The surface this binder covers is a stretch of beta strands bordered by loops, with phenylalanines and histidines on the strands and a mix of charged, polar and nonpolar side chains around them. It belongs to a ubiquitin-like protease family profile domain-containing protein from the Arthrodermataceae fungi.

Target sequence: MTSRDGEIPYPSAITSGDRTNNPSLELEPEMLYITLFRMPKDGNYHWALVIATTNRTGVVYHNTNDGEGFYISRFLHPHLLNSARFLVALKVSRLTAYERNFHEEFHRRIGEVPIEGHTCRTWLFDALFEVADQGLIDLQPNRAQLVQIENEALMYAERAAGNNSYITVAMSNAFKK

Starting minibinder, 63 residues: GKIGIQNLEDIKALSSEAIEKIKEIIKNAKSGKEAMEKSFEVLKEFVDEEERDAVLFDIFINV

Predicted starting complex, target first:
């Protein structure tokens, strides 16, 4: 099937562009993303899990620092794709049983993942492993695969960071089609 | 890592008045935590409830 046959084209695996002028930059509701955000020092990123709630909003789950230590936090970002910090959303999984209280249950379960010795990034991958192992998402609880996902996310973040206006929404090679 | 601060003028949800108040808080705060807590109180006046956590996140860059 080609883009000229009159059918709606299947979504591209990668969409990048200027955050202010590209309406095709969209999240899929009820999908799990790894997201990376800009930090003051180039090459350093803040890592968060996002469950999209609309095509441009999502609930952010992360291990974050208030200057006195790391803690696990959850908040709704109603303008996620328009945040000046936002660089990448990498779709990694469907939710296996999305229910009304999923966000509370997801938060509770990832809150049990130890944070000692972790940064935002290392905690994220332990949390992702745990929810995959618990069956909350349809991603395999496989450390080698998670390393590949980490490399994918970094690649997109480095490409996006090279252009302050560009963001990327992509599908991980690990995503079950 | 410690708390970093983004360029406040890039945050579209913040008015000039809110930015000036937050800059003063950051200048005078004893810690990143105090800066965040006091800035959140400012956001209660200037930012709709549903956006406050996201705006605070956009201001304070965590490691």
């Amino acid at each position: 099937m080609t883009s000229r046959d009159g059918e709606i084209p299947y979504p591209s695996a990668i969409t990048s562009g200027d955050r202010t002028n590209n309406p095709s930059l969209e999240l899929e509701p009820e999908m799990l993303y790894i997201t990376l955000f800009r930090m003051p020092k180039d090459g350093n990123y803040h890592w968060a899990l996002v469950i999209a709630t609309t095509n441009r909003t999502g609930v952010v789950y992360h291990n974050t620092n208030d200057g006195e230590g790391f803690y696990i936090s959850r908040f709704l970002h109603p303008h996620l794709l328009n945040s000046a910090r936002f660089l990448v959303a990498l779709k990694v999984s469907r939710l296996t049983a999305y229910e009304r209280n999923f966000h509370e249950e997801f938060h509770r379960r990832i809150g049990e993942v130890p944070i000692e010795g972790h940064t935002c990034r290392t905690w994220l991958f332990d949390a992702l492993f745990e929810v995959a192992d618990q069956g909350l998402i349809d991603l395999q609880p496989n450390r080698a695969q998670l390393v590949q996902i980490e490399n994918e996310a970094l690649m997109y973040a480095e490409r996006a960071a090279g252009n302050n206006s560009y963001i990327t929404v992509a599908m991980s090679n690990a995503f079950k089609k | 890592g410690k708390i970093g601060i983004q360029n406040l003028e890039d945050i579209k949800a913040l008015s000039s008045e809110a930015i000036e108040k937050i800059k003063e808080i950051i200048k005078n705060a004893k810690s990143g935590k105090e800066a965040m807590e006091k800035s959140f109180e400012v956001l209660k006046e200037f930012v709709d409830e549903e956006e406050r956590d996201a705006v605070l996140f956009d201001i304070f860059i965590n490691v």

All structures and effects here are computed by prediction, not measured. Each variant makes its substitutions in the binder, working from the best design so far.

## Variant 1: positions 2 and 57

As a result of K to N at position 2 and F to I at position 57, much predicted affinity is lost. Binder K2 has no stable contact to give up, but F57, on helix 3, lies against target F37, H46, H62, F75 and R85. Losing that ring is the likelier cause, although the variant has no reliable pose to inspect.

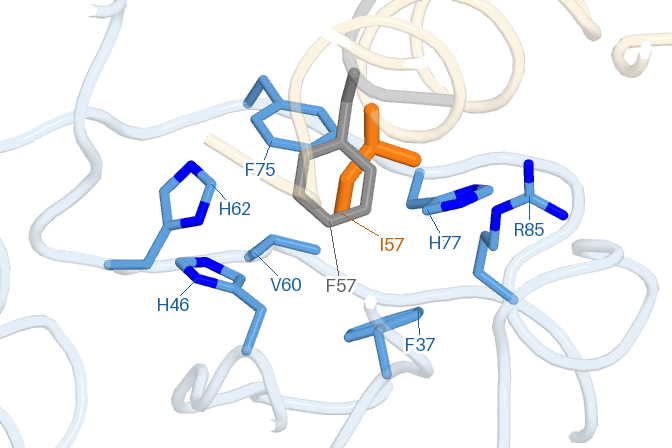
F to I at position 57 near target F37, H46, H62 and F75, with the old side chain gray, the new one orange and target residues blue. Throughout, dashed lines are the polar contacts of just the one model drawn; only those that persist from model to model count as bonds in the text.

## Variant 2: positions 32 and 62

If G to L at position 32 and N to Y at position 62 are tested together, they should come out far ahead of the starting design. On binder helix 2, glycine only grazes target D66, whereas leucine rests against D66 and G67. At position 62, tyrosine keeps the contact with target N65 but drops a hydrogen bond to T64. Leucine's fuller coverage of the target loop may explain the gain, and both substitutions carry forward.

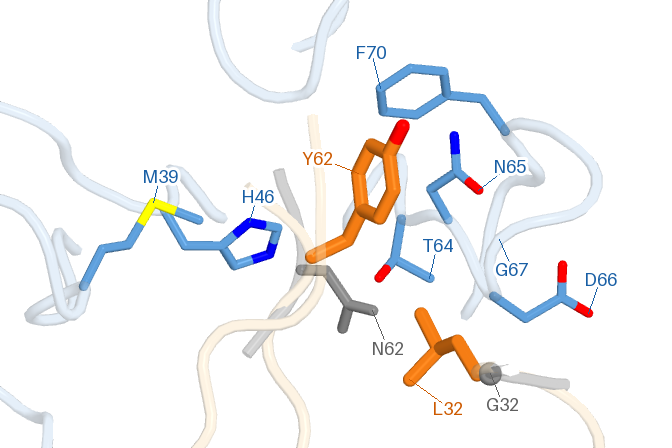
G to L at position 32 and N to Y at position 62, with target T64, N65, D66 and G67.

## Variant 3: positions 57 and 61

I'd call F to I at position 57 with I to W at position 61 a heavy loser for predicted binding. Beforehand, binder F57 sits among the target's rings and I61 touches target M39, H46 and R85. Afterward, the binder cannot be placed with confidence. Isoleucine at 57 is the suspect shared with variant 1, and tryptophan's own effect cannot be separated here.

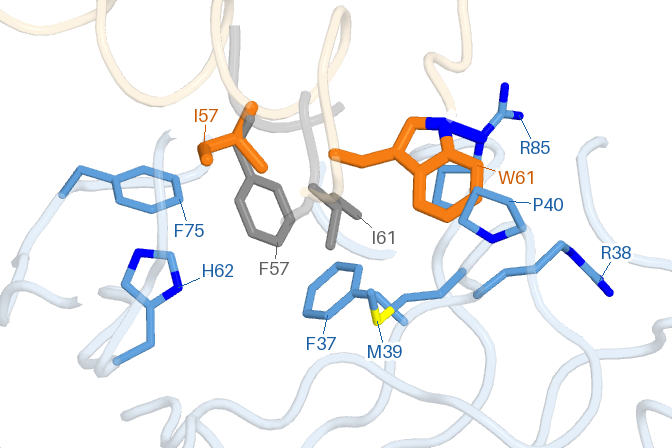
F to I at position 57 and I to W at position 61, with target F37, M39, F75 and R85.

## Variant 4: position 6

A loop substitution, Q to W at position 6, leaves predicted binding about as it is. Glutamine touches target R85, and tryptophan extends that reach to R38, M39 and P40. The wider footprint brings no evident benefit, so variant 2 remains the best design so far.

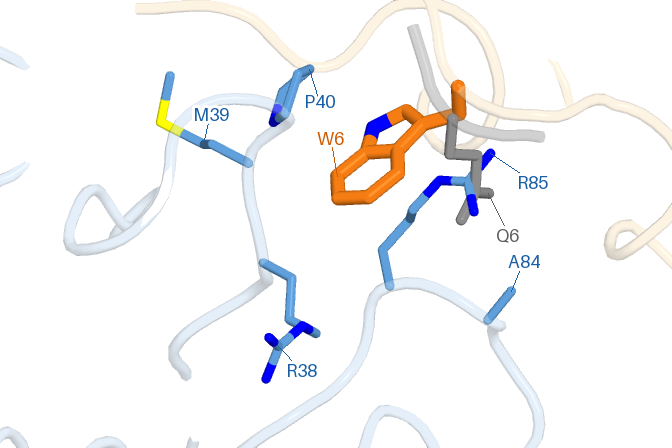
Q to W at position 6, with target R38, M39, P40 and R85.

## Variant 5: positions 58 and 62

With D to L at position 58 and Y to F at position 62, predicted affinity is sharply down. Binder D58 hydrogen-bonds to target H77 and S83 and has a backbone hydrogen bond with R85, while binder Y62 touches target N65. The variant adopts a different pose in which neither new residue holds a contact. Leucine's side chain cannot accept hydrogen bonds, which plausibly accounts for the loss.

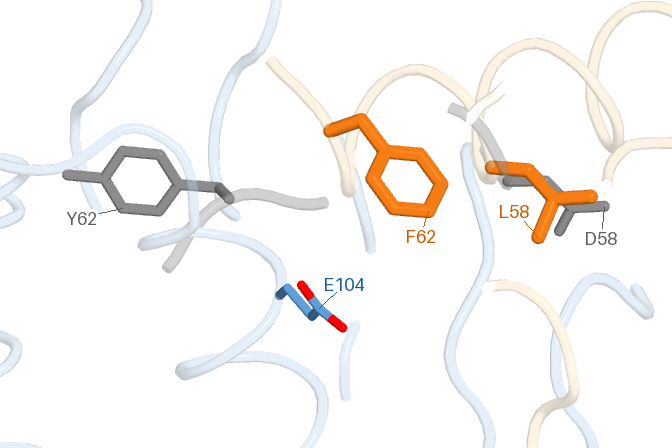
D to L at position 58 and Y to F at position 62, with target E104 and the old binder overlaid on the new pose.

## Variant 6: positions 5 and 54

I to Y at position 5 and A to V at position 54 result in a large loss of predicted affinity. Binder I5 only brushes target P40 and R85, while A54 sits against target F75 and H77. No dependable pose emerges for the variant. Branched valine may crowd a space that suits a methyl group, though the bulky tyrosine could also contribute.

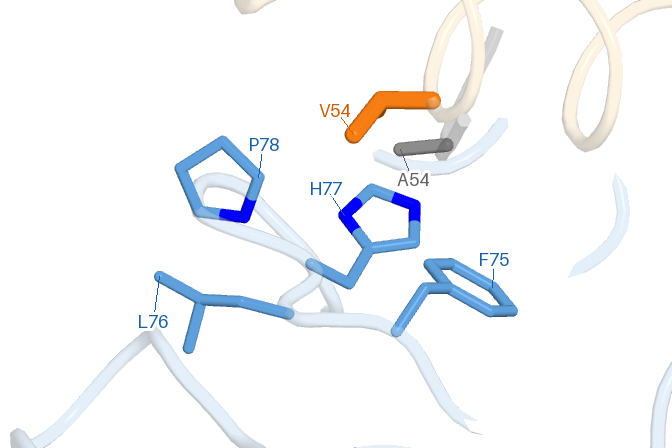
A to V at position 54, with target F75, L76, H77 and P78.

## Variant 7: positions 4 and 51

If tested, G to M at position 4 with E to D at position 51 should fall far behind the best design so far. Binder G4 skims target P40, and E51 contacts target P78 and hydrogen-bonds to H79. The variant's placement is uncertain. Aspartate may be too short for glutamate's contacts, or methionine may disturb a loop shape that glycine allows.

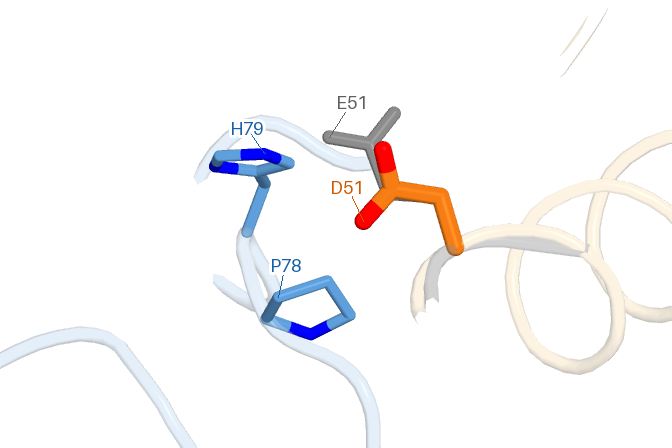
E to D at position 51, overlaid on the earlier pose beside target P78 and H79.

## Variant 8: position 32

I'd call L to N at position 32 a loser for predicted binding. Leucine lies against target D66 and G67, which the similarly sized but polar asparagine hardly reaches. This lone substitution supports a role for leucine in variant 2's gain, probably through nonpolar packing against the target loop.

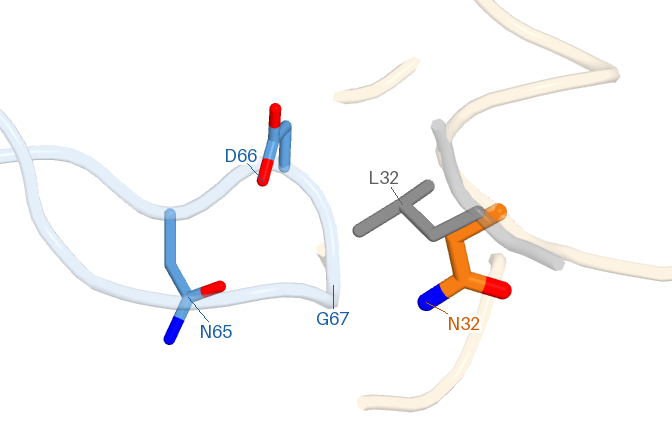
L to N at position 32, with target N65, D66 and G67.

## Variant 9: positions 57 and 62

The pairing of F to Y at position 57 and Y to P at position 62 greatly weakens predicted binding. The old residues meet the target's aromatic cluster and N65, respectively, and the new ones have no trustworthy placement. Tyrosine's hydroxyl may fit poorly among the rings, while proline could constrain the binder's tail.

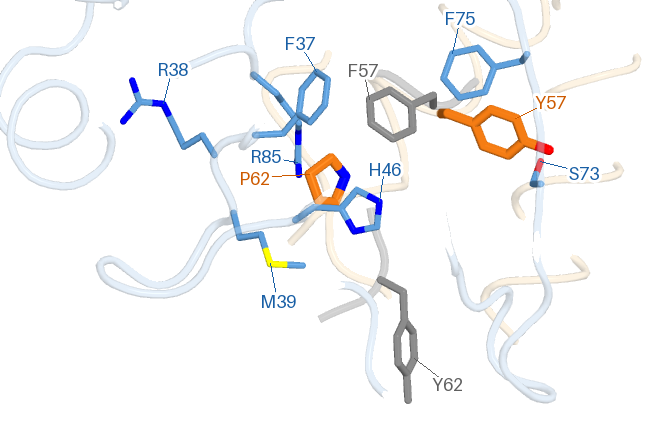
F to Y at position 57 and Y to P at position 62, overlaid on the earlier pose near target F37, M39, H46 and F75.

## Variant 10: positions 6 and 62

For Q to Y at position 6 and Y to V at position 62, predicted affinity is essentially flat. Binder Y6 adds target R38 to the existing R85 contact, and V62 still touches target N65. This suggests that position 62 does not need a ring. Neither substitution is kept.

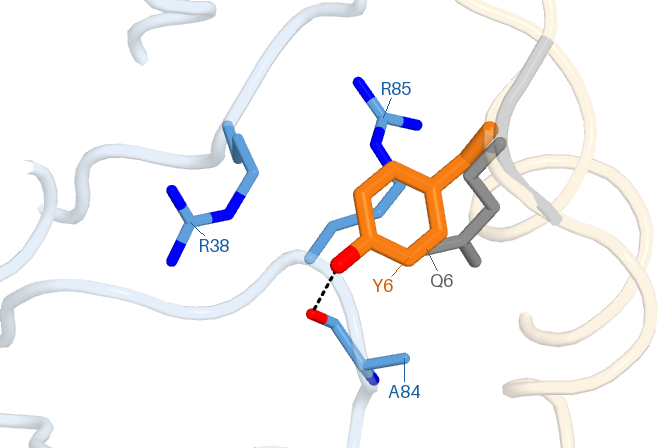
Q to Y at position 6, with target R38, A84 and R85.

## Variant 11: positions 54 and 57

As a result of A to Y at position 54 and F to T at position 57, predicted affinity falls steeply. Both original residues touch target F75, and without them no convincing pose appears. A ring at 54 apparently cannot stand in for the ring one helical turn away, and it may add crowding of its own.

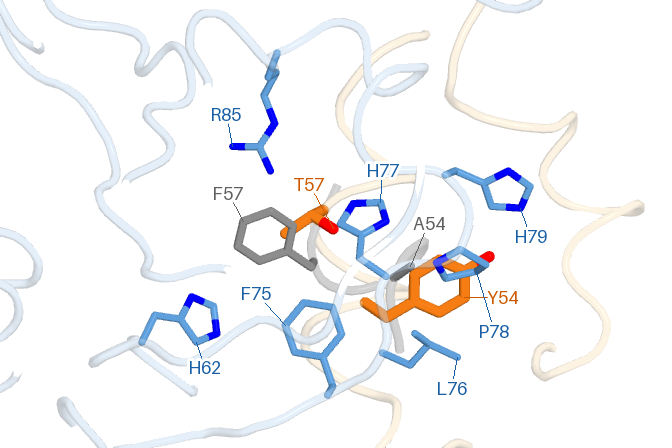
A to Y at position 54 and F to T at position 57, with target H62, F75, H77 and R85.

## Variant 12: positions 5 and 57

Put to a test, I to T at position 5 with F to I at position 57 should trail the best design so far by a wide margin. Binder I5 has only glancing contacts, whereas F57 nestles among the target's rings. The new pose is unresolved. Isoleucine at 57 fares badly whatever its partner substitution, which suggests that hydrophobicity cannot replace a flat aromatic face.

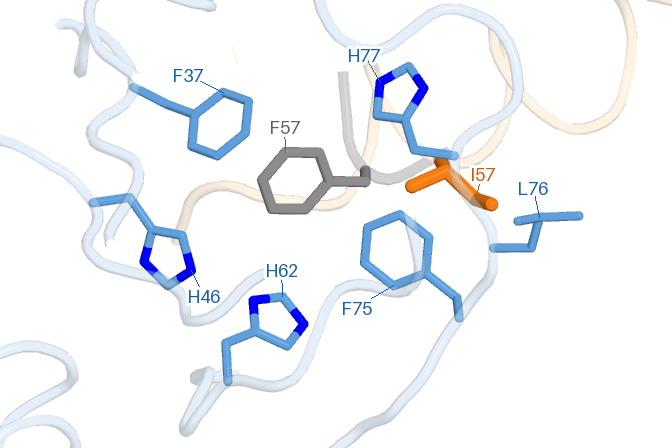
F to I at position 57, with target F37, H46, H62 and F75.

## Variant 13: positions 58 and 62

I'd rate D to S at position 58 with Y to A at position 62 a major setback for predicted binding. The substitutions remove the aspartate bonded to target H77 and S83 and the ring beside target N65, leaving no reliable pose. Serine can hydrogen-bond, but may lack the necessary reach or charge. Alanine's share is unknown.

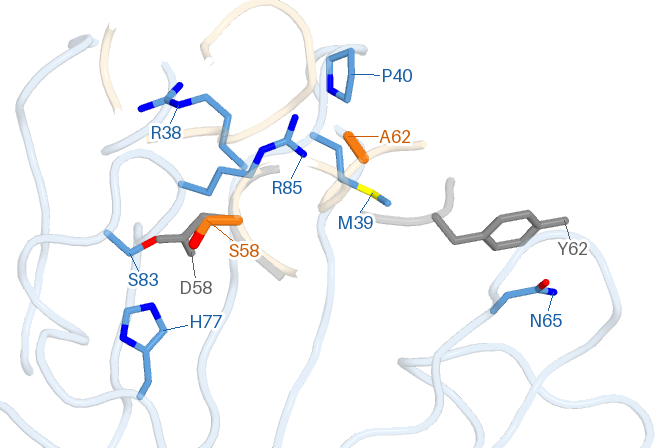
D to S at position 58 and Y to A at position 62, overlaid on the earlier pose near target N65, H77, S83 and R85.

## Variant 14: positions 61 and 62

In the binder's tail, I to W at position 61 with Y to N at position 62 strengthens predicted binding. Where isoleucine touches target M39, H46 and R85, tryptophan spreads across R38, P40, A84 and R85, with a backbone hydrogen bond to R85. Binder N62 only brushes target P40 and N65. Elsewhere, binder F57 picks up target R85, and E51 loses its hydrogen bond to target H79.

Tryptophan's broad ring suits packing against proline and arginine, so it is the likelier contributor. Its presence here also points to position 57 as the trouble in variant 3. Both substitutions carry forward.

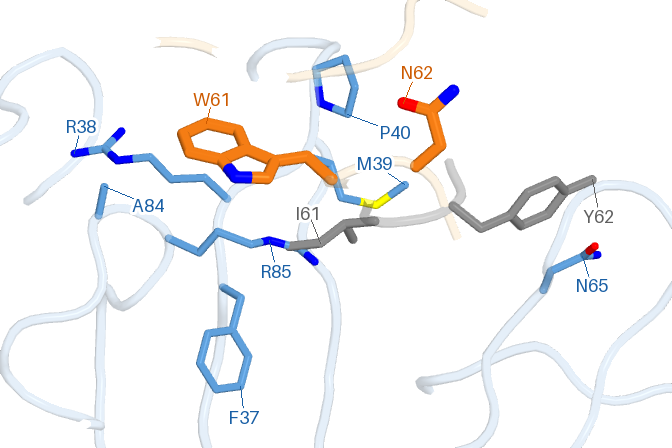
I to W at position 61 and Y to N at position 62, with target R38, P40, N65, A84 and R85.

## Variant 15: position 13

With A to E at position 13, predicted affinity holds about level. Alanine has no lasting contact, while glutamate reaches target H79, and binder E51 regains its hydrogen bond to that histidine. These additions bring no clear advantage, and the substitution is left behind.

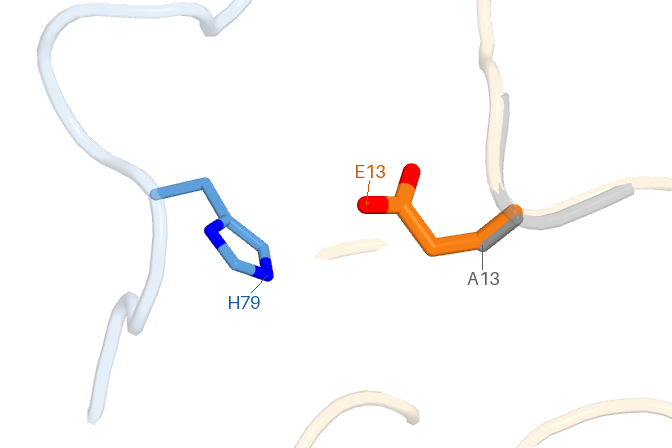
A to E at position 13 beside target H79, with the old binder overlaid on the new pose.

## Variant 16: positions 33 and 57

K to R at position 33 and F to Y at position 57 together cost a great deal of predicted affinity. Binder K33 makes a backbone-to-backbone hydrogen bond with target D66 and a salt bridge with E68, while binder F57 occupies the aromatic cluster. The variant cannot be positioned reliably. Arginine preserves the charge, so I suspect the tyrosine shared with variant 9, though neither substitution is isolated.

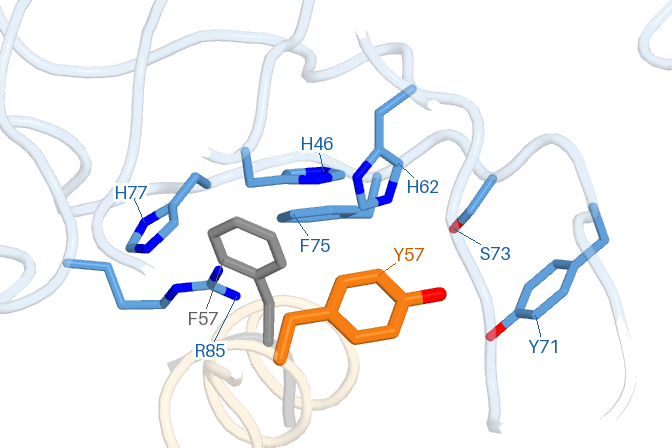
F to Y at position 57, overlaid on the earlier pose near target H46, H62, F75 and R85.

## Variant 17: position 6

If Q to G at position 6 is tested, it should come out ahead of the best design so far. In this background, neither residue holds a contact with the target. The gains appear elsewhere: binder D10 meets target A84, binder W61 meets target M39, and binder E51 recovers its hydrogen bond to target H79. Glycine may let the loop settle in a way that glutamine and the aromatic residues cannot. The substitution is kept.

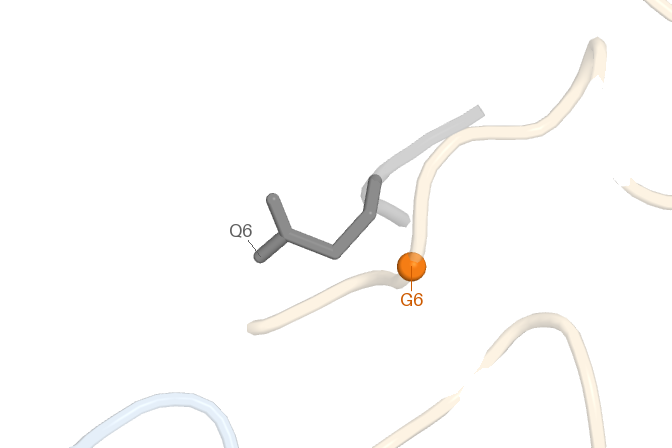
Q to G at position 6, with no target residue near enough to draw.

## Variant 18: positions 53 and 57

I'd call D to L at position 53 with F to Y at position 57 a big loser for predicted binding. Both original residues lean on target F75, and the variant yields no credible pose. Tyrosine at 57 again accompanies a large drop, consistent with a poorly accommodated hydroxyl, although leucine may contribute too.

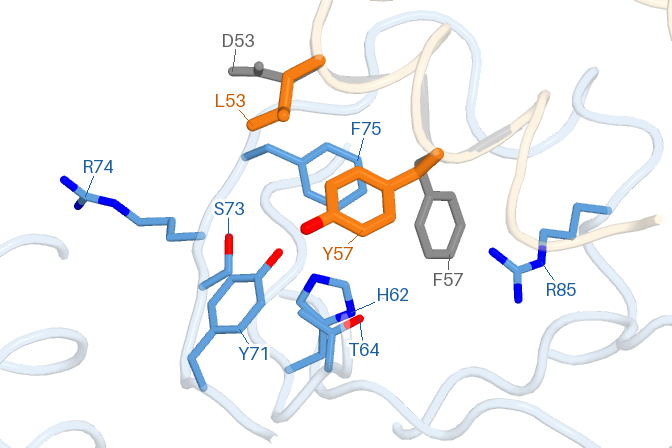
D to L at position 53 and F to Y at position 57, overlaid on the earlier pose near target H62, F75 and R85.

## Variant 19: position 58

After D to Q at position 58, predicted affinity is far down. Aspartate hydrogen-bonds to target H77 and S83, whereas glutamine leaves the binder's placement in doubt. This substitution stands alone, so the loss belongs to position 58. Together with the leucine and serine variants, it suggests a need for aspartate's particular length and negative charge.

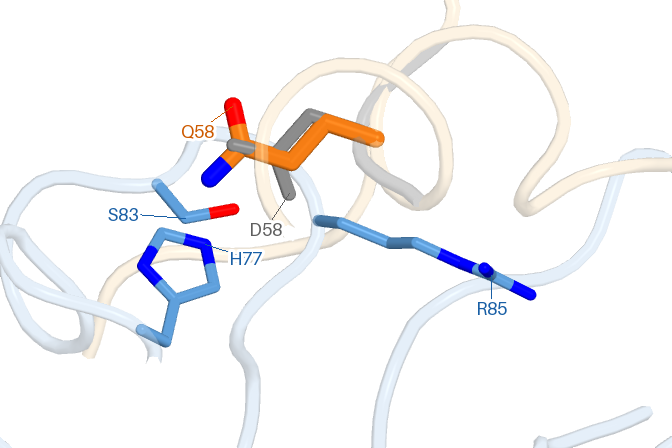
D to Q at position 58, overlaid on the earlier pose near target H77, S83 and R85.

## What this target wants

The best design overall is variant 17, which is predicted to bind far better than the start. It carries Q to G at position 6, G to L at position 32 and I to W at position 61, with position 62 back at its original asparagine.

Final sequence: GKIGIGNLEDIKALSSEAIEKIKEIIKNAKSLKEAMEKSFEVLKEFVDEEERDAVLFDIFWNV

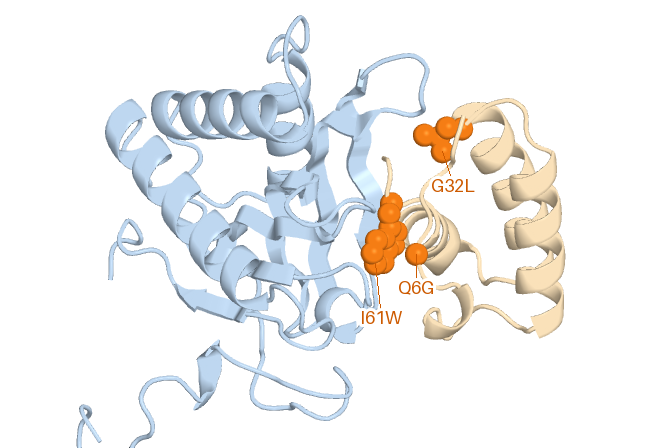
The final complex, with the target pale blue, the binder pale orange and side chains that differ from the start as orange spheres.

The predictions favor an interface centered on binder helix 3, with phenylalanine at 57 among target F37, H46, H62 and F75, and aspartate at 58 bonded to target H77 and S83. Every variant that replaces either does far worse, although position 57 is never changed alone. More tentatively, they favor keeping the small alanine at 54 and the long glutamate at 51.

Around that center, they favor nonpolar leucine at binder position 32 against target D66, beside a lysine at 33 that pairs with target E68. A broad tryptophan at 61 appears to suit target R38, M39, P40 and R85, and flexible glycine at 6 seems to help indirectly. Binder position 62 accommodates asparagine, tyrosine or valine.

The predictions argue against isoleucine, threonine or tyrosine at 57, uncharged replacements at 58, asparagine at 32 and, less certainly, extra bulk at 54. They give no clear reward for simply adding contacts from binder positions 6 and 13.